Student: A tryptophan sits among the phenylalanines and aliphatic side chains of this site, on a YqcC-like domain-containing protein from Oceanospirillales.

The target is: MVYRENIASYEQVELALQSLQQEMHRSGHWSELGISVEALASEQPFCLDAMNFSQWLQFVFIPNMQALIDAKQILPSLTKGQGIEPMASEFYKNTTADQAVITVIRQLDDLLQD

The starting 64-residue minibinder is: SKEEARRFYLAQEEDMLAAIEREAEEALRRAGGDGAARARILEESALKKGQARNFYKWLLSQLN

A model of the two together, with the target as the first chain:
């Protein structure tokens, strides 16, 4: 696969990240506590042995996406059927309130698809 | 290709880690001898680097 510039505008991705943060706050999935450097060294997908999926979104995904936007760097290009939505659907499957979070995550995956 | 994407992500990761280090160096210069501020700056830098490394570990895993 030849790597190429993501066609989604930085504005669209940034608005989706803001919506994700808002929905995580509304649904009670935004942590008031920090995480350790040791948790971030996890070898597991999404750091599952050291933090939950919401914490990974909060402490890993959102800050790094925002840093790329701020630095005007090329955003990740994700393969269809991959990304963060499959894990989000598994993690958030148990409540209706969590469907808004899943919806924004699908939007993000769609915006980042090549 | 997967290999091209892998090289790109590794290079982007290196650039991000270098930028985080430069920000910490600048912040340390501004803090001078303020030991509490210096400790906070180093901890924040270590967290940012860990966040970046994990982010790229995830992206590389997406390439299978």
């Amino acid at each position: 696969m030849v790597y190429r510039e993501n066609i989604a505008s930085y504005e669209q991705v940034e608005l989706a990240l803001q919506s994700l943060q808002q929905e995580m706050h509304r649904s009670g999935h935004w942590s008031e506590l920090g995480i350790s450097v040791e948790a971030l060294a996890s070898e597991q997908p999404f750091c599952l042995d050291a933090m939950n999926f919401s914490q990974w979104l909060q402490f890993v995904f959102i800050p790094n996406m925002q840093a790329l936007i701020d630095a005007k760097q090329i955003l990740p290009s994700l393969t269809k059927g991959q990304g963060i939505e499959p894990m989000a659907s598994e993690f958030y499957k148990n409540t209706t309130a969590d469907q808004a979070v899943i919806t924004v995550i699908r939007q993000l995956d769609d915006l980042l698809q090549d | 290709s997967k290999e091209e994407a892998r090289r790109f992500y590794l290079a982007q990761e290196e650039d991000m880690l270098a930028a985080i280090e430069r920000e910490a160096e600048e912040a340390l210069r501004r803090a001078g001898g303020d030991g509490a501020a210096r400790a906070r700056i180093l901890e924040e830098s270590a967290l940012k680097k860990g966040q970046a490394r994990n982010f790229y570990k995830w992206l590389l895993s997406q390439l299978n």

How does the binder meet that tryptophan?

Tutor: Target W56 lies against binder W58 and hydrogen-bonds to binder N54. Both come from the binder's second helix, as does F55, which rests on target V60, F61, N64, M65, L68 and P76. The first helix adds contacts through F8, Y9, Q12 and M16. These structures are computed, and every effect rests on a prediction model's interface score rather than a measurement.

Student: What does Y9I do in the binder's first helix?

Tutor: Predicted binding is about unchanged. The tyrosine leans on target Y3, whereas isoleucine has no steady partner, and binder M16 gains contact with target A67. The ring seems dispensable. The starting design remains the parent, the best so far and the base for the next edit.

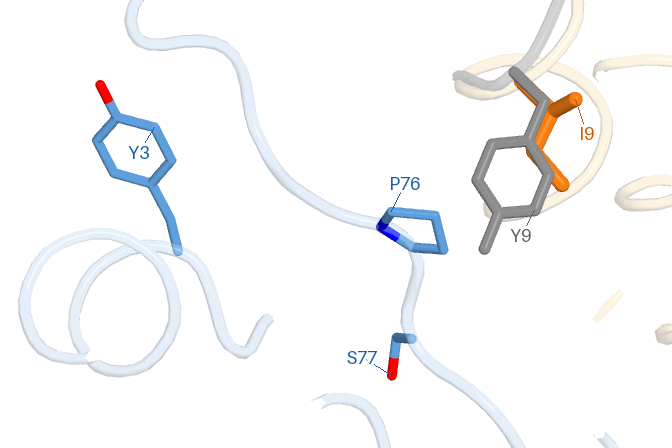
Y9I is shown with the old side chain gray, the new one orange, and target Y3, P76 and S77 blue. The close-ups each come from a single predicted structure, whose polar contacts are dashed; the text goes by what most predictions agree on, which may be fewer bonds.

Student: And K2W, near the start of that helix?

Tutor: The variant is level with the parent by the score and is not kept. Neither side chain makes a lasting target contact, although binder Q62 now touches target Q82. A large hydrophobic ring presumably offers little without a surface to cover.

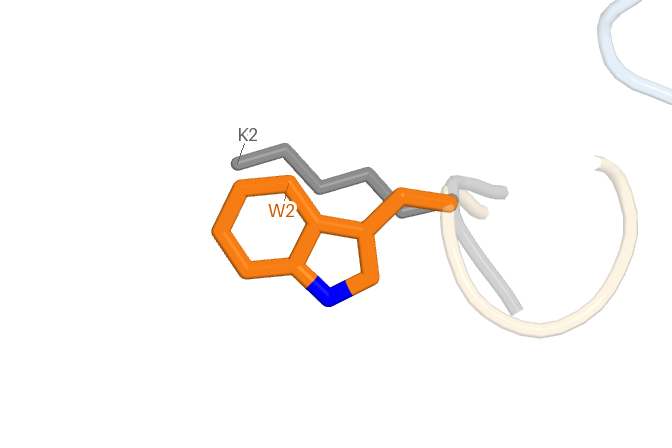
K2W is shown with no target residue near enough to draw.

Student: What about S1V?

Tutor: It is predicted to bind more weakly, so serine stays. This terminal loop residue only grazes target V2, and valine has no steady contact. Binder W58 also loses its packing against target G83, but the contacts do not explain how the edit would cause that.

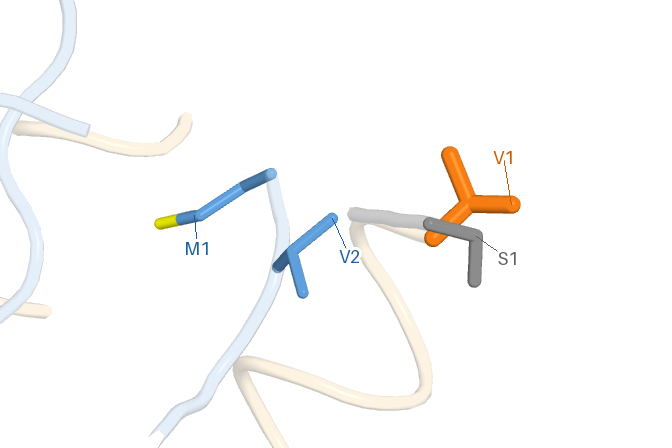
S1V appears with target M1 and V2.

Student: How does Q12R fare?

Tutor: Predicted binding is greatly reduced, and the edit is dropped. Glutamine lies against target L68 and hydrogen-bonds to the backbone of target I74. Arginine keeps that bond and adds packing and a hydrogen bond with target Q73, but leaves L68. Perhaps covering the leucine matters more than an extra polar contact, or the charge is poorly accommodated.

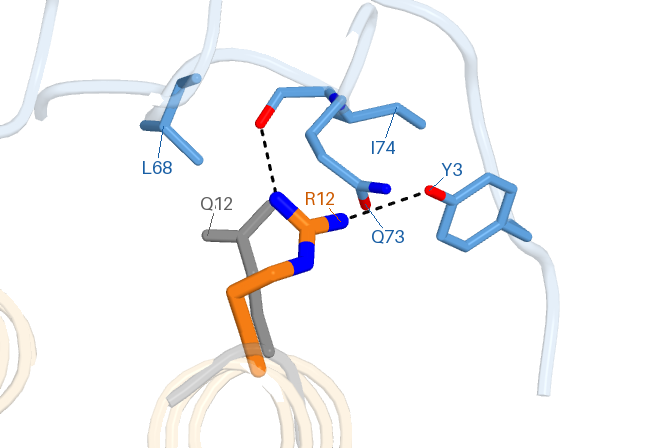
Q12R is drawn with target Y3, L68, Q73 and I74.

Student: What happens with N54Q, on the second helix?

Tutor: This variant is predicted to bind more tightly and becomes the parent. Asparagine hydrogen-bonds to target W56 and the L40 backbone, and touches V60. Glutamine, one methylene longer, trades the W56 bond for one to the target's S42 backbone and adds packing against L40 and C47. Elsewhere, binder Q62 gains target Q82, while binder F55 loses target V60. The extra reach probably lets the amide fit this edge of the site better.

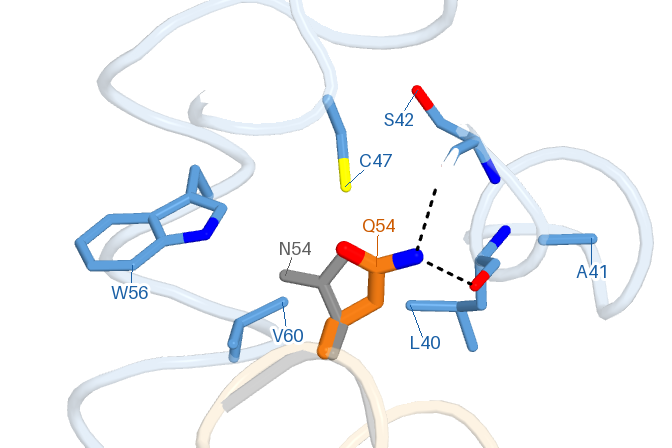
N54Q is shown among target L40, A41, S42, C47, W56 and V60.

Student: What does E13Q do to that parent?

Tutor: The modelled interaction stays much the same, so the parent stands. The edit removes a charge from the first helix, at a position where neither residue steadily touches the target.

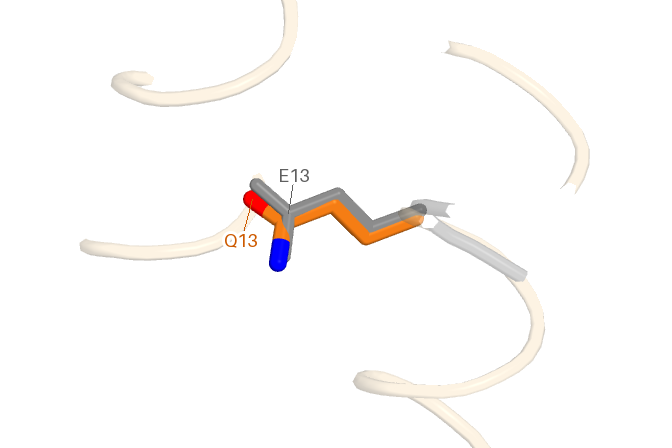
E13Q appears with no target residue close enough to include.

Student: And Q62M, near the end of the second helix?

Tutor: Predicted binding is essentially unchanged, and glutamine stays. Methionine still rests on target Q82, but the hydrogen bond from the binder's backbone to that residue disappears, as does binder W58's contact with target G83. Losing that contact is evidently not always costly, which makes it a doubtful explanation for S1V.

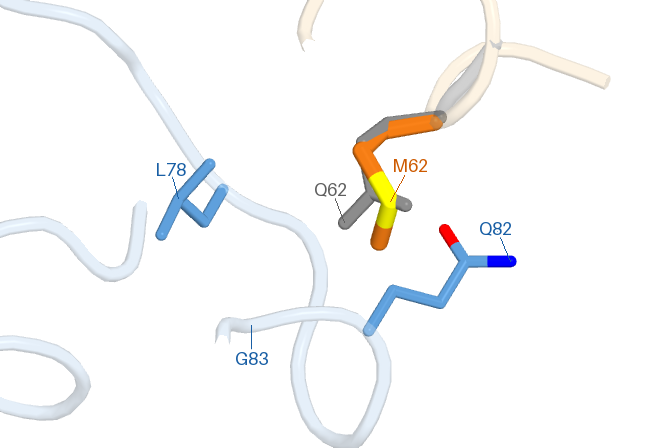
Q62M is drawn beside target L78, Q82 and G83.

Student: What if F8Y, Q54K and F55R come together?

Tutor: They are predicted to destabilize the complex severely, and none is kept. In the parent, binder F8 touches target I74, Q54 bonds to the target backbone, and F55 covers a largely hydrophobic patch. The variant cannot be placed reliably, so its contacts are unknown. Putting a charge on that patch is a plausible cause, but the edits cannot be separated.

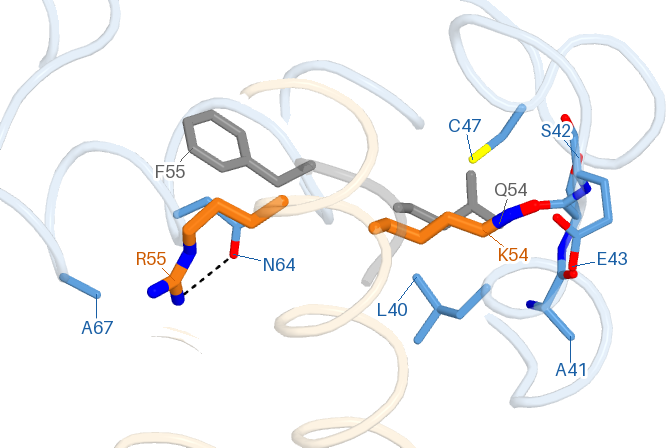
Q54K and F55R are shown with target L40, A41, S42, E43, C47, N64 and A67.

Student: How about Q51F, Q54M and F55L?

Tutor: The modelled interaction gets far weaker, so the parent is retained. The binder sits differently on the target. Its Q51 originally touches target L40 and hydrogen-bonds to the F59 backbone; phenylalanine instead takes over much of binder F55's patch, including target F61, M65 and L68. Binder L55 meets target W56 and P76, while binder M54 keeps only target V60. Added hydrophobicity apparently does not compensate for the lost arrangement and its hydrogen bonds.

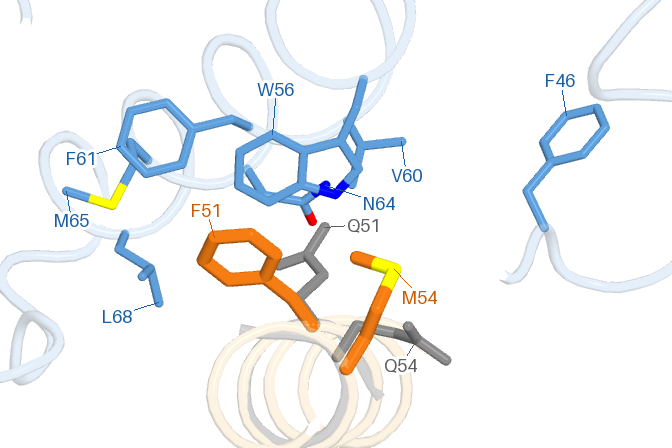
Q51F and Q54M are shown, with the old binder laid onto the new pose, beside target F46, W56, V60, F61, N64, M65 and L68.

Student: What comes of M16S, A52N and F55S?

Tutor: That variant is far inferior by the score and is set aside. Binder residue 16 loses target L68, residue 52 loses its faint touch on target N64, and residue 55 retains only N64 from its patch. The binder shifts, with its Q12 releasing target L68 and I74 while its F8 and Y9 find new contacts at target Q73 and I74. Lost hydrophobic burial is a likely reason, though no edit is isolated.

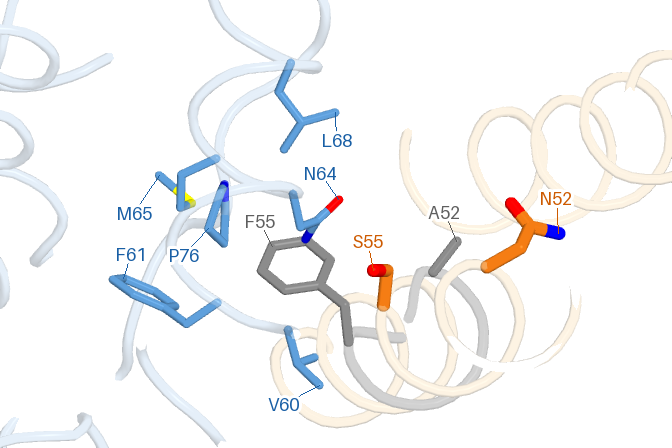
F55S and A52N appear with target V60, F61, N64, M65, L68 and P76.

Student: Back on the first helix, what does Y9M do?

Tutor: It leaves predicted binding about where it is and is not adopted. In this parent, tyrosine hydrogen-bonds to the backbone of target S77. Methionine has no steady contact, which suggests that the bond contributes little.

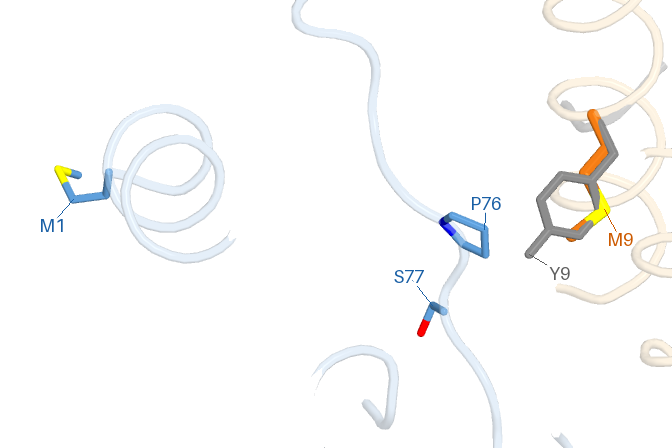
Y9M is drawn with target M1, P76 and S77.

Student: And Y9W?

Tutor: It roughly ties by the score, so the parent holds. Tryptophan exchanges the bond to target S77 for packing against I74, L75 and P76, and binder Q62 gains target L78. A broader contact surface need not bring a predicted gain.

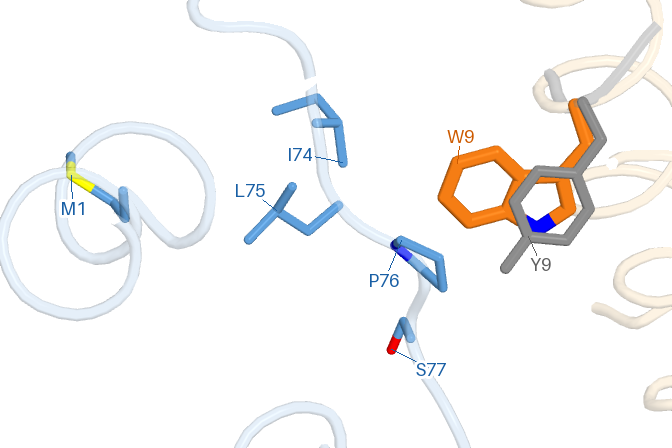
Y9W is shown beside target M1, I74, L75, P76 and S77.

Student: What is the effect of A52P?

Tutor: The variant is predicted to bind much more weakly, and alanine stays. Both residues merely brush target N64, but neighbouring binder Q51 loses target L40 and F59, including its bond to the F59 backbone, and meets P63 instead. Proline lacks the backbone NH that a helix uses for hydrogen bonding, so it probably distorts this stretch.

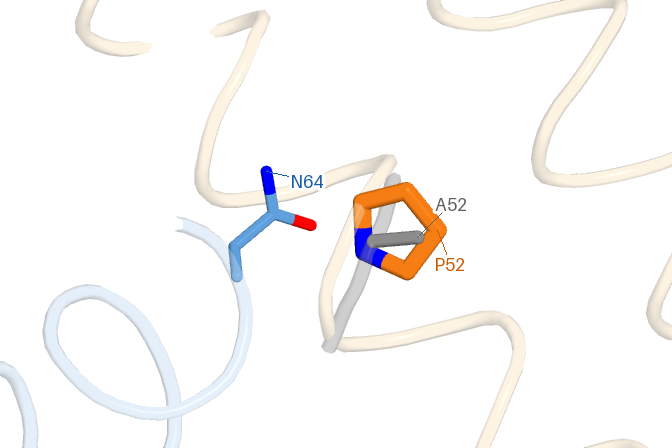
A52P appears next to target N64.

Student: What about Y9L, E13Q and E21Q together?

Tutor: Predicted binding is improved, and all three enter the new parent. Leucine gives up the bond to target S77, and none of these first-helix residues now steadily touches the target, so contacts do not explain the gain. Removing two negative charges or changing helix preference might contribute. E13Q alone has no clear effect, and no single edit can take the credit.

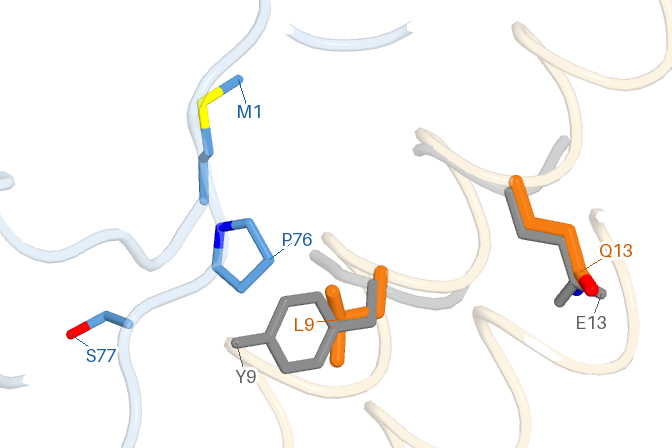
Y9L and E13Q are drawn with target M1, P76 and S77.

Student: How does L47I compare with that parent?

Tutor: The modelled interaction is about as strong, and leucine is retained. Leucine lies against target S36 and V37, whereas its isomer meets L40. Hydrogen bonds also appear from binder K57 to the target's E43 backbone, and from the backbone of the binder's last residue to target Q82. The two arrangements seem comparable.

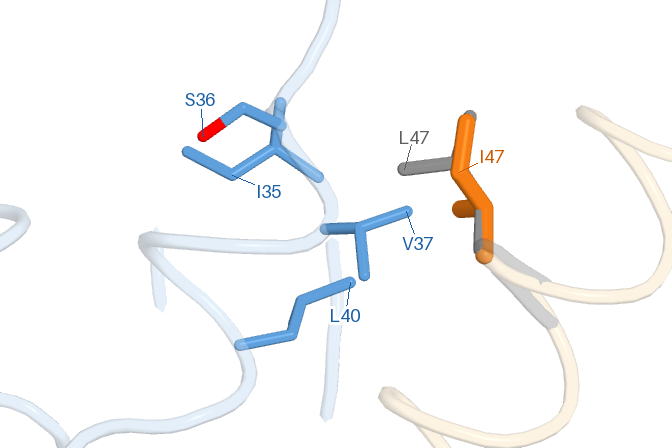
L47I is shown with target I35, S36, V37 and L40.

Student: And Q51S, one turn along the second helix?

Tutor: It is predicted to stabilize the complex and is carried forward. Serine gives up packing against target F59 but keeps the L40 contact, the bond to the F59 backbone, and the bond from its own backbone to target N64. Its hydroxyl also bonds to N64, and binder L47 gains target I35. A short polar side chain may satisfy these partners with less crowding.

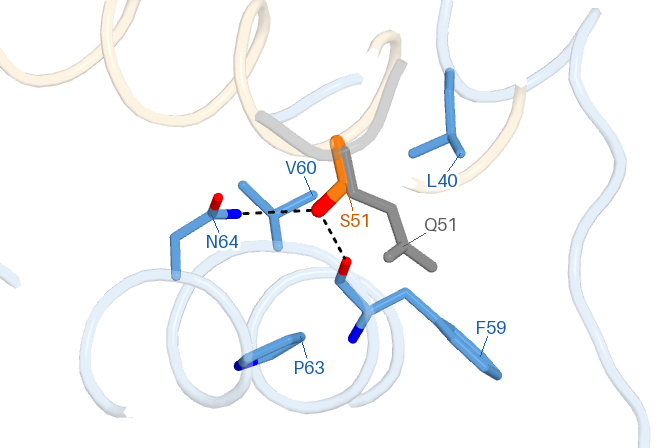
Q51S appears among target L40, F59, V60, P63 and N64.

Student: What do S51R, A52L and Q54F do?

Tutor: Predicted binding is sharply reduced, so the parent stays. Arginine loses serine's side-chain bond to target N64, which leucine, like alanine, only skims. Phenylalanine touches target S42, Q44, M51, W56 and V60, but cannot make glutamine's bonds to the target backbone. Binder L47 loses target I35 and S36, though the first helix gains contacts with target A67 and Q73. Extra bulk and lost hydrogen bonds may share the blame.

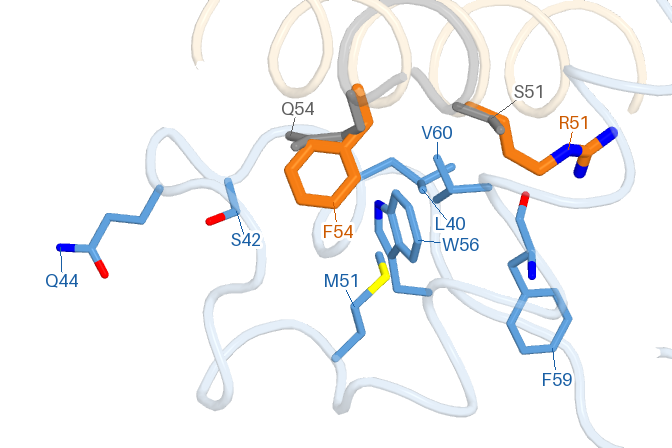
Q54F and S51R are drawn with target L40, S42, Q44, M51, W56, F59 and V60.

Student: Which design is best overall?

Tutor: The one carrying Y9L, E13Q, E21Q, Q51S and N54Q. It is predicted to bind far more tightly than the start, and its interface is modelled with confidence.

Its sequence is: SKEEARRFLLAQQEDMLAAIQREAEEALRRAGGDGAARARILEESALKKGSARQFYKWLLSQLN

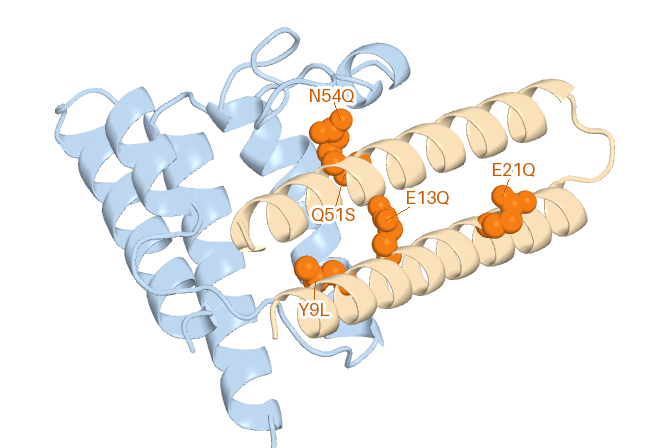
The whole final complex shows the target in pale blue and the binder in pale orange, with side chains that differ from the start as orange spheres.

Student: So what does this target want from a binder?

Tutor: The predictions favor a helix with an aromatic centre and well-fitted polar residues beside it. Binder F55 covers target F61, N64, M65 and L68, while binder W58 nestles among target F46, W56, F61, L78, G83 and I84. Their importance is inferred, since W58 is never edited and F55 changes only alongside other residues. Single edits support a small hydroxyl at binder position 51, for target N64 and the F59 backbone, and glutamine at 54, for the target's L40 and S42 backbone.

Around that centre, the predictions favor glutamine over arginine at binder position 12 and accept leucine or isoleucine at 47. Binder F8, M16 and L59 supply further hydrophobic contacts, while position 9 tolerates several side chains. The changes to avoid are proline at 52, valine at 1, and combinations that remove the ring at 55 or replace the hydrogen-bonding residues at 51 and 54 with bulky or charged ones.